# A minibinder against a peptidase M24 domain protein

## The covered surface

The binder covered a patch of loops and neighboring strand and helix residues on a peptidase M24 domain-containing protein from Gammaproteobacteria. All structures and binding effects described here were computed, not measured.

Target sequence: MMYNILTGDVGPRHHAMNTACAEALDACQQRLSAGNTVGDLFAAHDQVMQSHGFAHAALSACGYSVGISYPPSWMDWPMIWKDNSQTLEAGMVFFLHMILLDDRTGLSMCLGETAIVTEGACEPVSRVPRQIIQS

Starting minibinder, 66 residues: GDRELYEFMEREKRKAIAASKRKDPKRTLRMLEAFMRLMMFAYRNGMPLEVAKEDIRMAARFIARQ

Predicted complex (target, then binder):
């Protein structure tokens, strides 16, 4: 679980961004099962960000596969981006990241989680609850 | 290719430093370079070049306003 660390006051816009990121994360996890594609994960993220009015702030990628190799070699594994047709297989591990950079307001939000692909529902690898953490 | 993206990244770094309201170009550059590493990774793993460029433009605008 990646924490979103904020400075200063947390207002309604930050909470709205957190909600969108949390829902996008959940939507990706619901599709994280063998037989779906990596692009299906991005499409789920994209749908949520659009529905919350954050399409303009969302990146064109929302995660990557985490291999058993040590860095930097793990960086050669698949990225979750639009139209990536790679099929998910049980045992794959993905780091999902929901990143919003809102140029209109100057606010940003980042929420992430690692999960393991199975034949059914994915197995999240988390040690910390999803919540806003203020510094 | 990679060279075209690197050249684009260099141009965007110069623009962001020039447009920065922070008046700390080293911090602006560090933030943008961290994001650019993510985009190079995405490009090398299948993201189309023009998609990576557009994300870089968005991030550069955001960071320059910080």
């Amino acid at each position: 679980m990646m924490y979103n660390i904020l400075t200063g006051d947390v207002g309604p816009r930050h909470h709205a961004m957190n909600t969108a990121c949390a829902e996008a994360l959940d939507a990706c996890q619901q599709r994280l099962s063998a037989g779906n594609t990596v692009g299906d994960l991005f499409a789920a993220h994209d749908q949520v960000m659009q529905s919350h009015g954050f399409a303009h702030a969302a990146l064109s990628a929302c995660g990557y596969s985490v291999g058993i190799s040590y860095p930097p070699s793990w960086m050669d594994w698949p990225m979750i981006w639009k139209d990536n047709s790679q099929t998910l297989e049980a045992g794959m591990v993905f780091f999902l990241h929901m990143i919003l950079l809102d140029d209109r307001t100057g606010l940003s939000m980042c929420l992430g989680e690692t999960a393991i692909v199975t034949e059914g529902a994915c197995e999240p690898v988390s040690r910390v609850p999803r919540q806003i953490i203020q510094s | 290719g990679d060279r075209e993206l690197y050249e684009f990244m260099e141009r965007e770094k110069r623009k962001a430093i020039a447009a920065s309201k922070r008046k700390d170009p080293k911090r602006t550059l560090r933030m943008l370079e961290a994001f650019m590493r993510l985009m190079m990774f995405a490009y090398r793993n299948g993201m189309p070049l023009e998609v990576a460029k557009e994300d870089i433009r968005m991030a550069a605008r955001f960071i320059a306003r910080q």

Binder helix 2 lay against target Leu59, Tyr64 and Met79, and the following loop met target Ser60 and Trp81. Helix 3 reached from target Ala57, Leu59 and Ser60 to the target's Leu101–Ser108 segment. Each variant was built on, and compared with, the best design so far, called the reference. Mutations always refer to the binder.

## Helices 2 and 3

When Asn45Ser and Phe62Leu were put into the binder, predicted affinity held, and the reference stayed. In helix 2, Asn45 had only grazed the target around Met79, while Phe62 in helix 3 had rested on target Leu101, Asp102 and Gly106–Ser108. The variant could not be placed reliably, leaving the tie unexplained.

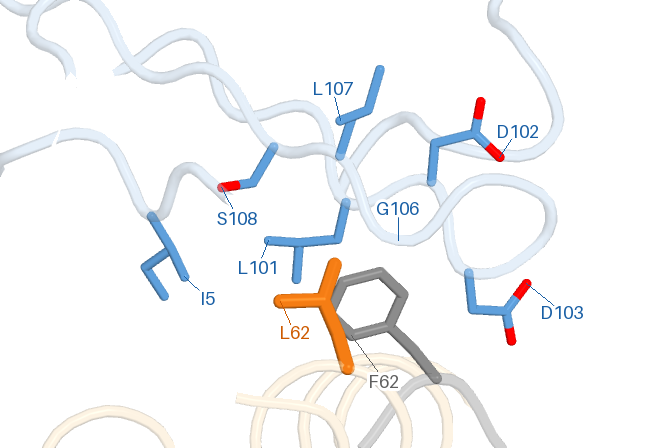
Phe62Leu near target Leu101 and Gly106–Ser108, with the old side chain gray, the new one orange and target residues blue. Each close-up shows one of several predicted models, with close polar atoms joined by dashes; the text counts only contacts that most of the models share.

Phe41His with Phe62Leu left predicted binding flat, and neither was kept. His41 preserved the contact with target Tyr64, reached target Met79 and hydrogen-bonded to the target's Trp77 backbone. The smaller Leu62 retained only target Leu101 and Gly106, so gains and losses may have canceled.

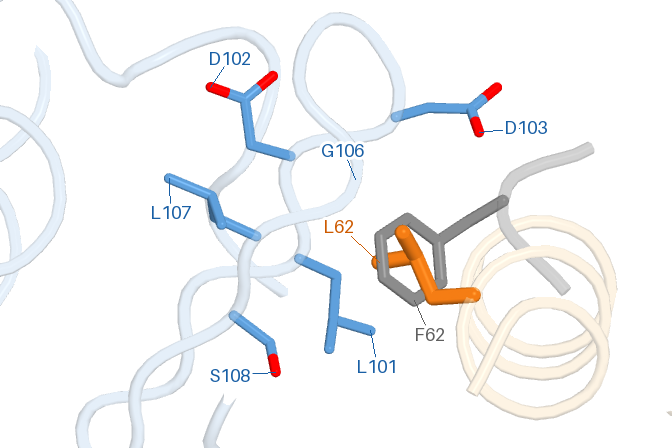
Phe62Leu beside target Leu101–Asp103 and Gly106–Ser108.

## Helix 3 and the target loops

Set against the reference, Met58Leu was superior in predicted binding and was carried forward. Methionine had touched target Ala57 and Leu59, whereas leucine kept only Ala57. Binder Phe35 gained target Leu101, and binder Arg61 packed against target Asp103, which lost its salt bridge to binder Arg65. The branched, less flexible leucine may have helped its neighbors settle.

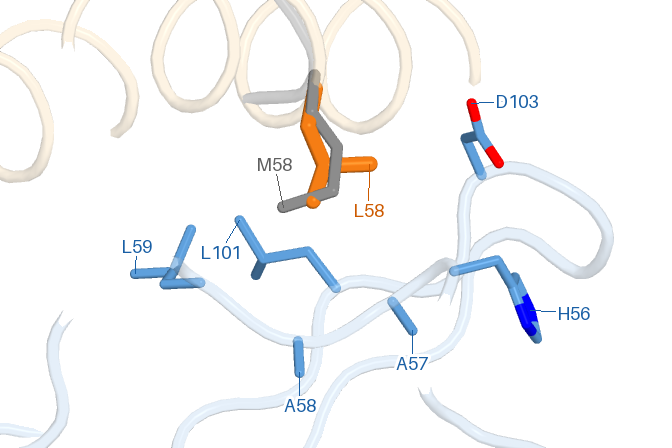
Met58Leu beside target Ala57, Leu59 and Leu101.

In the Met9Ala and Glu54Arg variant, the modeled interaction was preserved, and the reference stood. Position 9, in helix 1, made no lasting target contact in either form. Unlike glutamate, Arg54 donated hydrogen bonds to the backbone of target Ala55, His56 and Ala58, but the pair brought no net benefit.

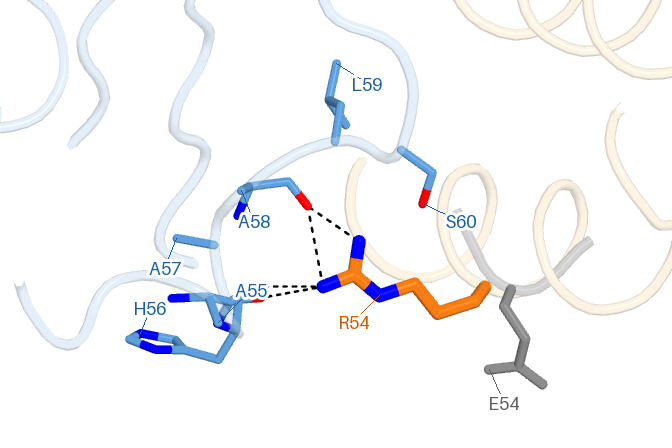
Glu54Arg beside target Ala55, His56 and Ala58.

Following Leu58Val, Arg61Met and Phe62Met, the binder was predicted to bind far less tightly, and the set was dropped. No dependable pose emerged. Methionine could not reproduce Arg61's salt bridge to target Asp103, and the other mutations plausibly thinned the packing at target Ala57 and Leu101, but their effects were not separated.

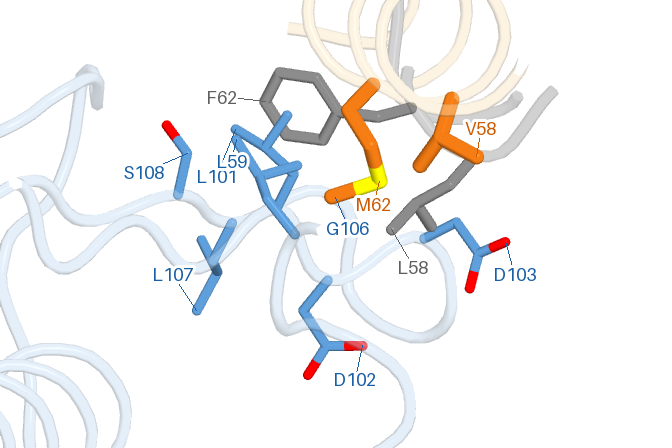
Phe62Met and Leu58Val near target Leu59, Leu101 and Gly106–Ser108.

When Glu54Arg was introduced alone, computed affinity held, and it was not adopted. The hydrogen bonds to target Ala55, His56 and Ala58 reappeared, perhaps offset as binder Phe35 lost target Leu101 and binder Phe41 lost target Tyr64.

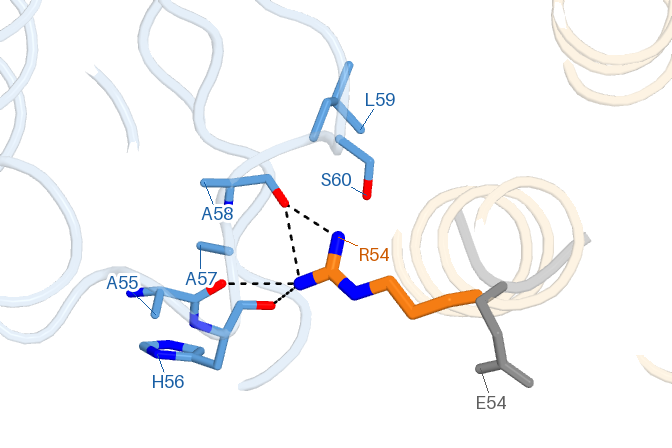
Glu54Arg alongside target Ala55–Ser60.

## The connecting loop and helix 3

Met47Leu, Val51Leu and Arg65Ala together moved predicted binding up, giving a new reference. Loop residue 47 shifted from target Ser60 to Trp81, and Leu51 packed against both, where the shorter valine had only brushed Ser60. Ala65 gave up arginine's hydrogen bond to the target's Arg104 backbone and most contact with target Asp103. Fuller nonpolar packing around the tryptophan may have outweighed that loss, although no mutation could be credited individually.

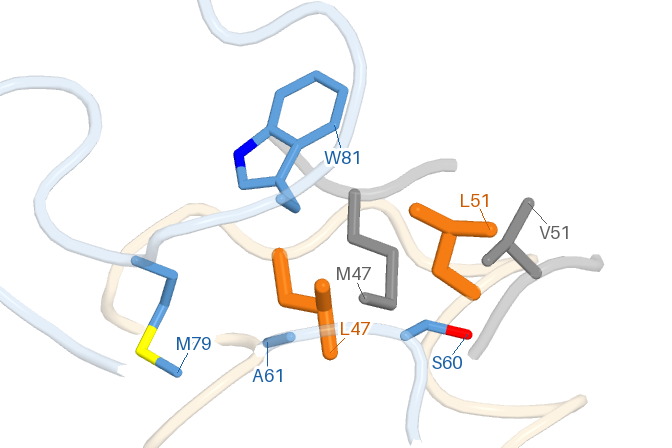
Met47Leu and Val51Leu beside target Ser60 and Trp81.

Compared with the reference, the Leu47Glu and Arg61Thr variant was far inferior in predicted binding and was discarded. Its placement was uncertain. A charge replaced the leucine lying on target Trp81, and threonine could not form a salt bridge with target Asp103. Either change could have been costly.

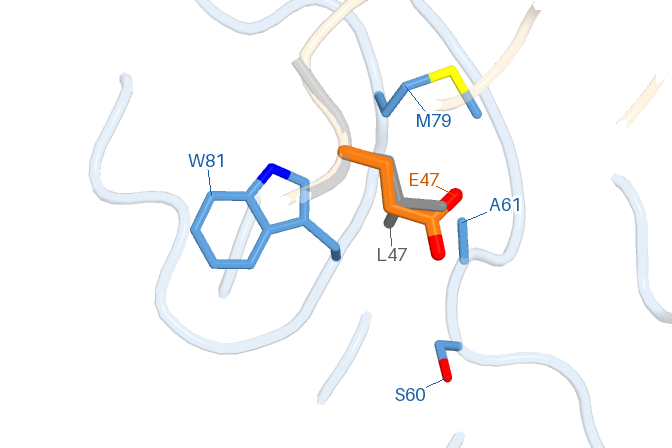
Leu47Glu, overlaid on the reference pose, near target Ser60, Met79 and Trp81.

## The face of helix 2

In the Ala42Ser variant, the modeled interaction was strengthened, and serine was retained. Both small side chains sat against target Met79, and binder Phe35 regained target Leu101. The added hydroxyl showed no hydrogen bond to the target, so the contacts explained little of the gain.

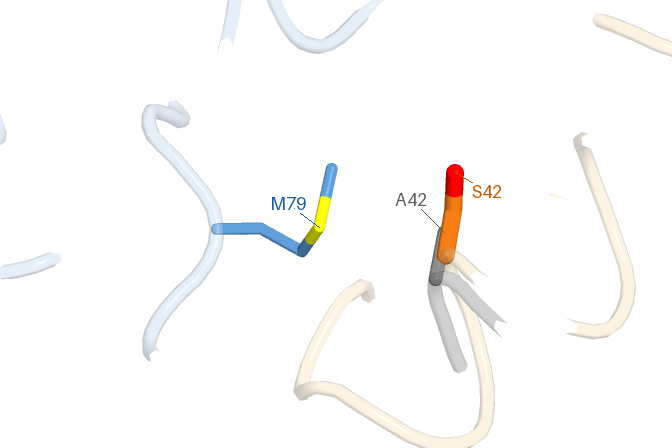
Ala42Ser beside target Met79.

Following Phe41Leu, the binder was expected to bind less tightly, so phenylalanine stayed. Its ring had lain against target Tyr64, whereas leucine found no stable partner, and binder Asn45 lost a backbone hydrogen bond with target Met79. Together with the earlier tolerance of histidine, this suggested that a flat ring suited the site.

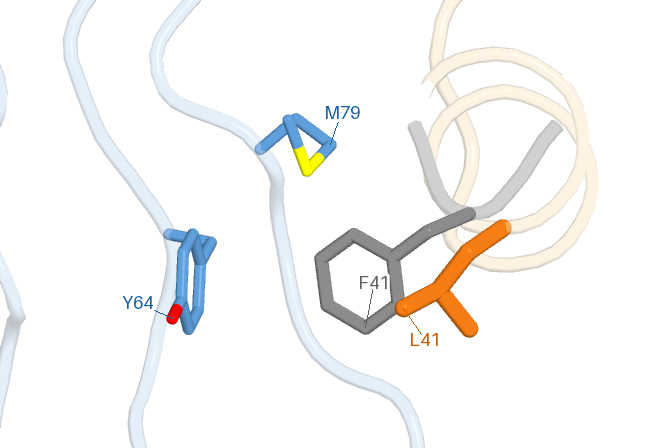
Phe41Leu near target Tyr64 and Met79.

When Phe35Gln and Arg44Lys were introduced, predicted affinity held, and neither was kept. Polar Gln35 largely surrendered the ring's contacts with target Leu59 and Leu101, but binder Met39 took up Leu59, possibly compensating. Position 44 had no steady partner on the target before or after.

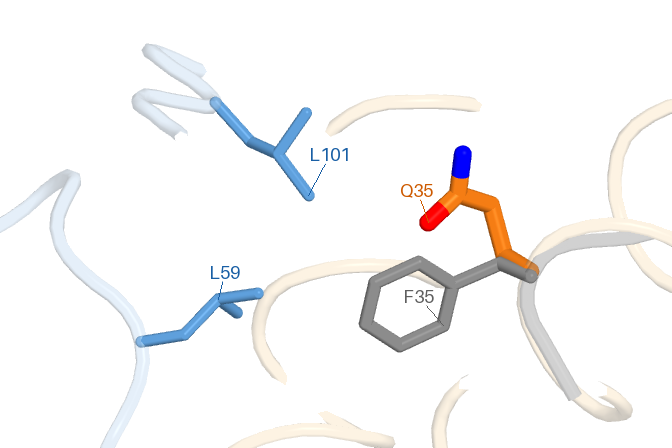
Phe35Gln near target Leu59 and Leu101.

## The rim and outlying positions

Lys23Arg with Glu54Arg moved computed binding up, and both entered the reference. Loop position 23 engaged the target in neither form. Glu54 had skimmed target Ser60, whereas Arg54 hydrogen-bonded to the backbone of target His56 and Ala58, and binder Leu58 gained target Leu101. Because Glu54Arg had been neutral earlier, the gain could have reflected Lys23Arg or arginine's fit with the intervening mutations.

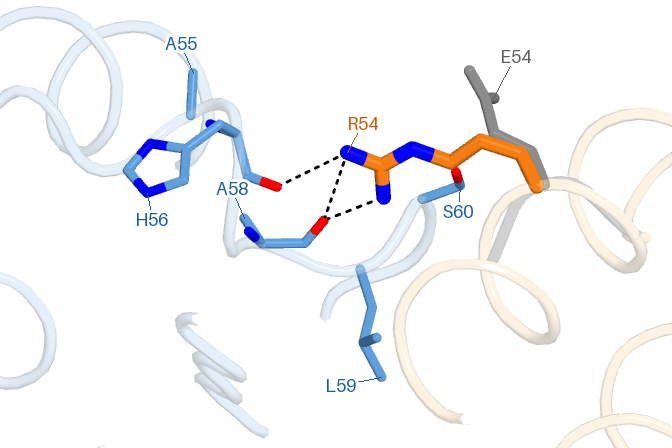
Glu54Arg near target His56, Ala58 and Ser60.

Set against the reference, Ile17Val was indistinguishable in predicted binding and was left out. This helix 1 position made no persistent target contact with either side chain, consistent with the lost methyl group mattering little.

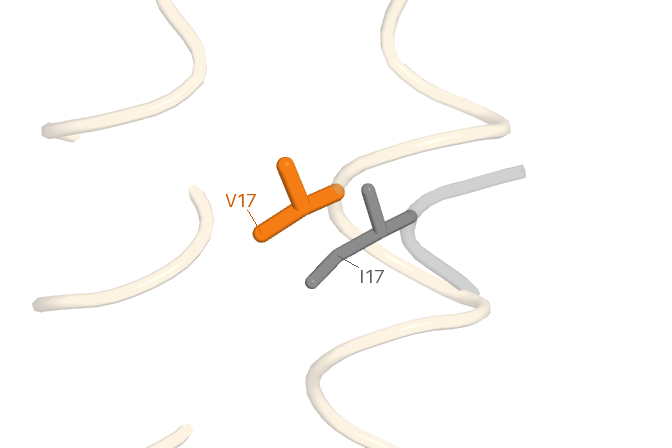
Ile17Val, with no target residue near enough to draw.

## The nonpolar center

In the Phe35Tyr, Ser42Met and Asn45Pro variant, the modeled interaction was greatly weakened, and the reference stood. Tyr35 lost target Leu59 but hydrogen-bonded to target Ser108, and the long Met42 reached target His97 and Ile99 instead of Met79. Pro45 scarcely met target Met79, and binder Phe41 lost both that residue and target Tyr64. Added bulk or proline's lack of a backbone NH may have disturbed helix 2, but the cause was not isolated.

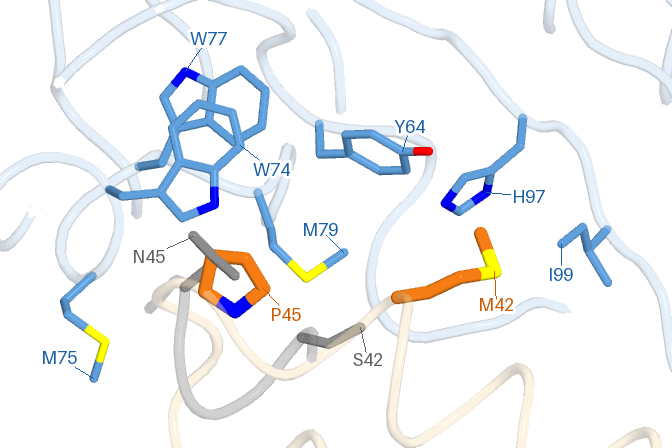
Asn45Pro and Ser42Met near target Tyr64, Met79, His97 and Ile99.

Following the reversion Leu51Val, the binder was predicted to bind less tightly, and leucine remained. Valine hardly reached target Ser60 and Trp81, and binder Leu47 also lost target Ser60. This single change supported the inference that leucine's extra length helped fill the site.

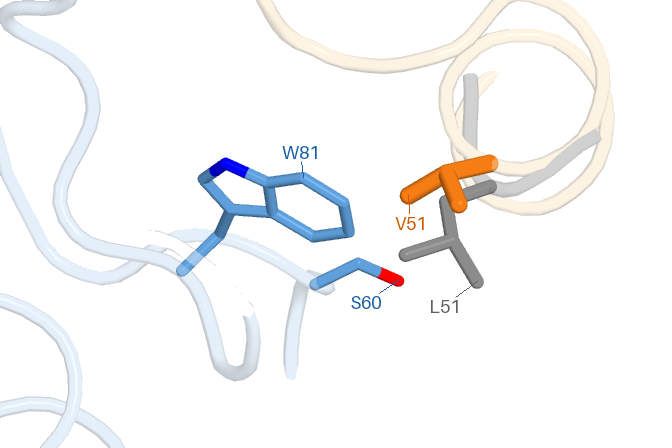
Leu51Val beside target Ser60 and Trp81.

When Phe35Leu was put into the binder, predicted affinity rose, and the mutation was kept. Leu35 held target Leu101 while binder Met39 took over target Leu59, although binder Leu58 and Phe62 shed some contacts. Leucine may have made room for Met39, as glutamine apparently had, while preserving nonpolar packing that glutamine lacked.

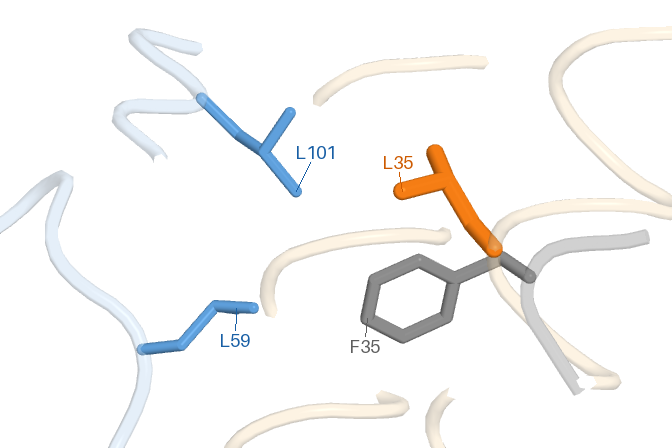
Phe35Leu beside target Leu59 and Leu101.

## The whole interface

The best design carried Lys23Arg, Phe35Leu, Ala42Ser, Met47Leu, Val51Leu, Glu54Arg, Met58Leu and Arg65Ala. It was predicted to bind far better than the starting design, with a confidently modeled interface.

Final sequence: GDRELYEFMEREKRKAIAASKRRDPKRTLRMLEALMRLMMFSYRNGLPLELAKRDIRLAARFIAAQ

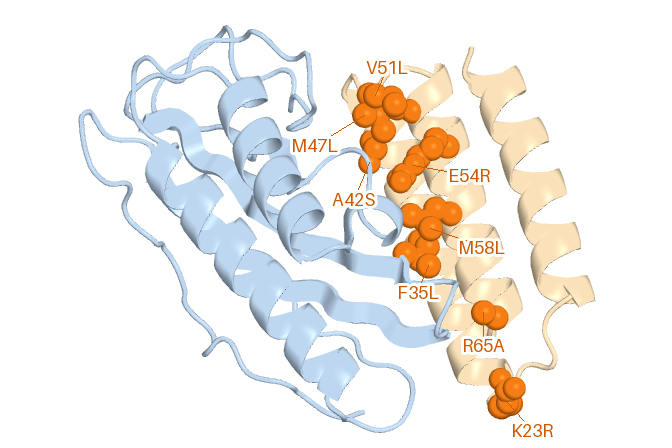
The final complex, with the target pale blue, the binder pale orange and mutated side chains as orange spheres.

The predictions favored leucines at binder positions 35, 51 and 58, facing target Leu101, Trp81 and Ala57 respectively, with nonpolar Met39 on target Leu59 and Leu47 and Pro48 on target Trp81. They also favored a ring at binder position 41 against target Tyr64, and a small serine at 42 beside target Met79, whose backbone bonded to that of binder Asn45.

On helix 3, the favored design paired Arg61 with target Asp103, offered Arg54 to the target backbone, and laid Phe62 across target Leu101 and Gly106–Ser108, although leucine appeared tolerable there. Binder Asp55 and Gln66 hydrogen-bonded to target Ser60 and Gly106 respectively, but were never varied.

The predictions disfavored leucine at binder position 41 and valine at 51. The largest losses came from combinations that removed Arg61, in one case alongside a charge at 47, or that put proline and added bulk into helix 2.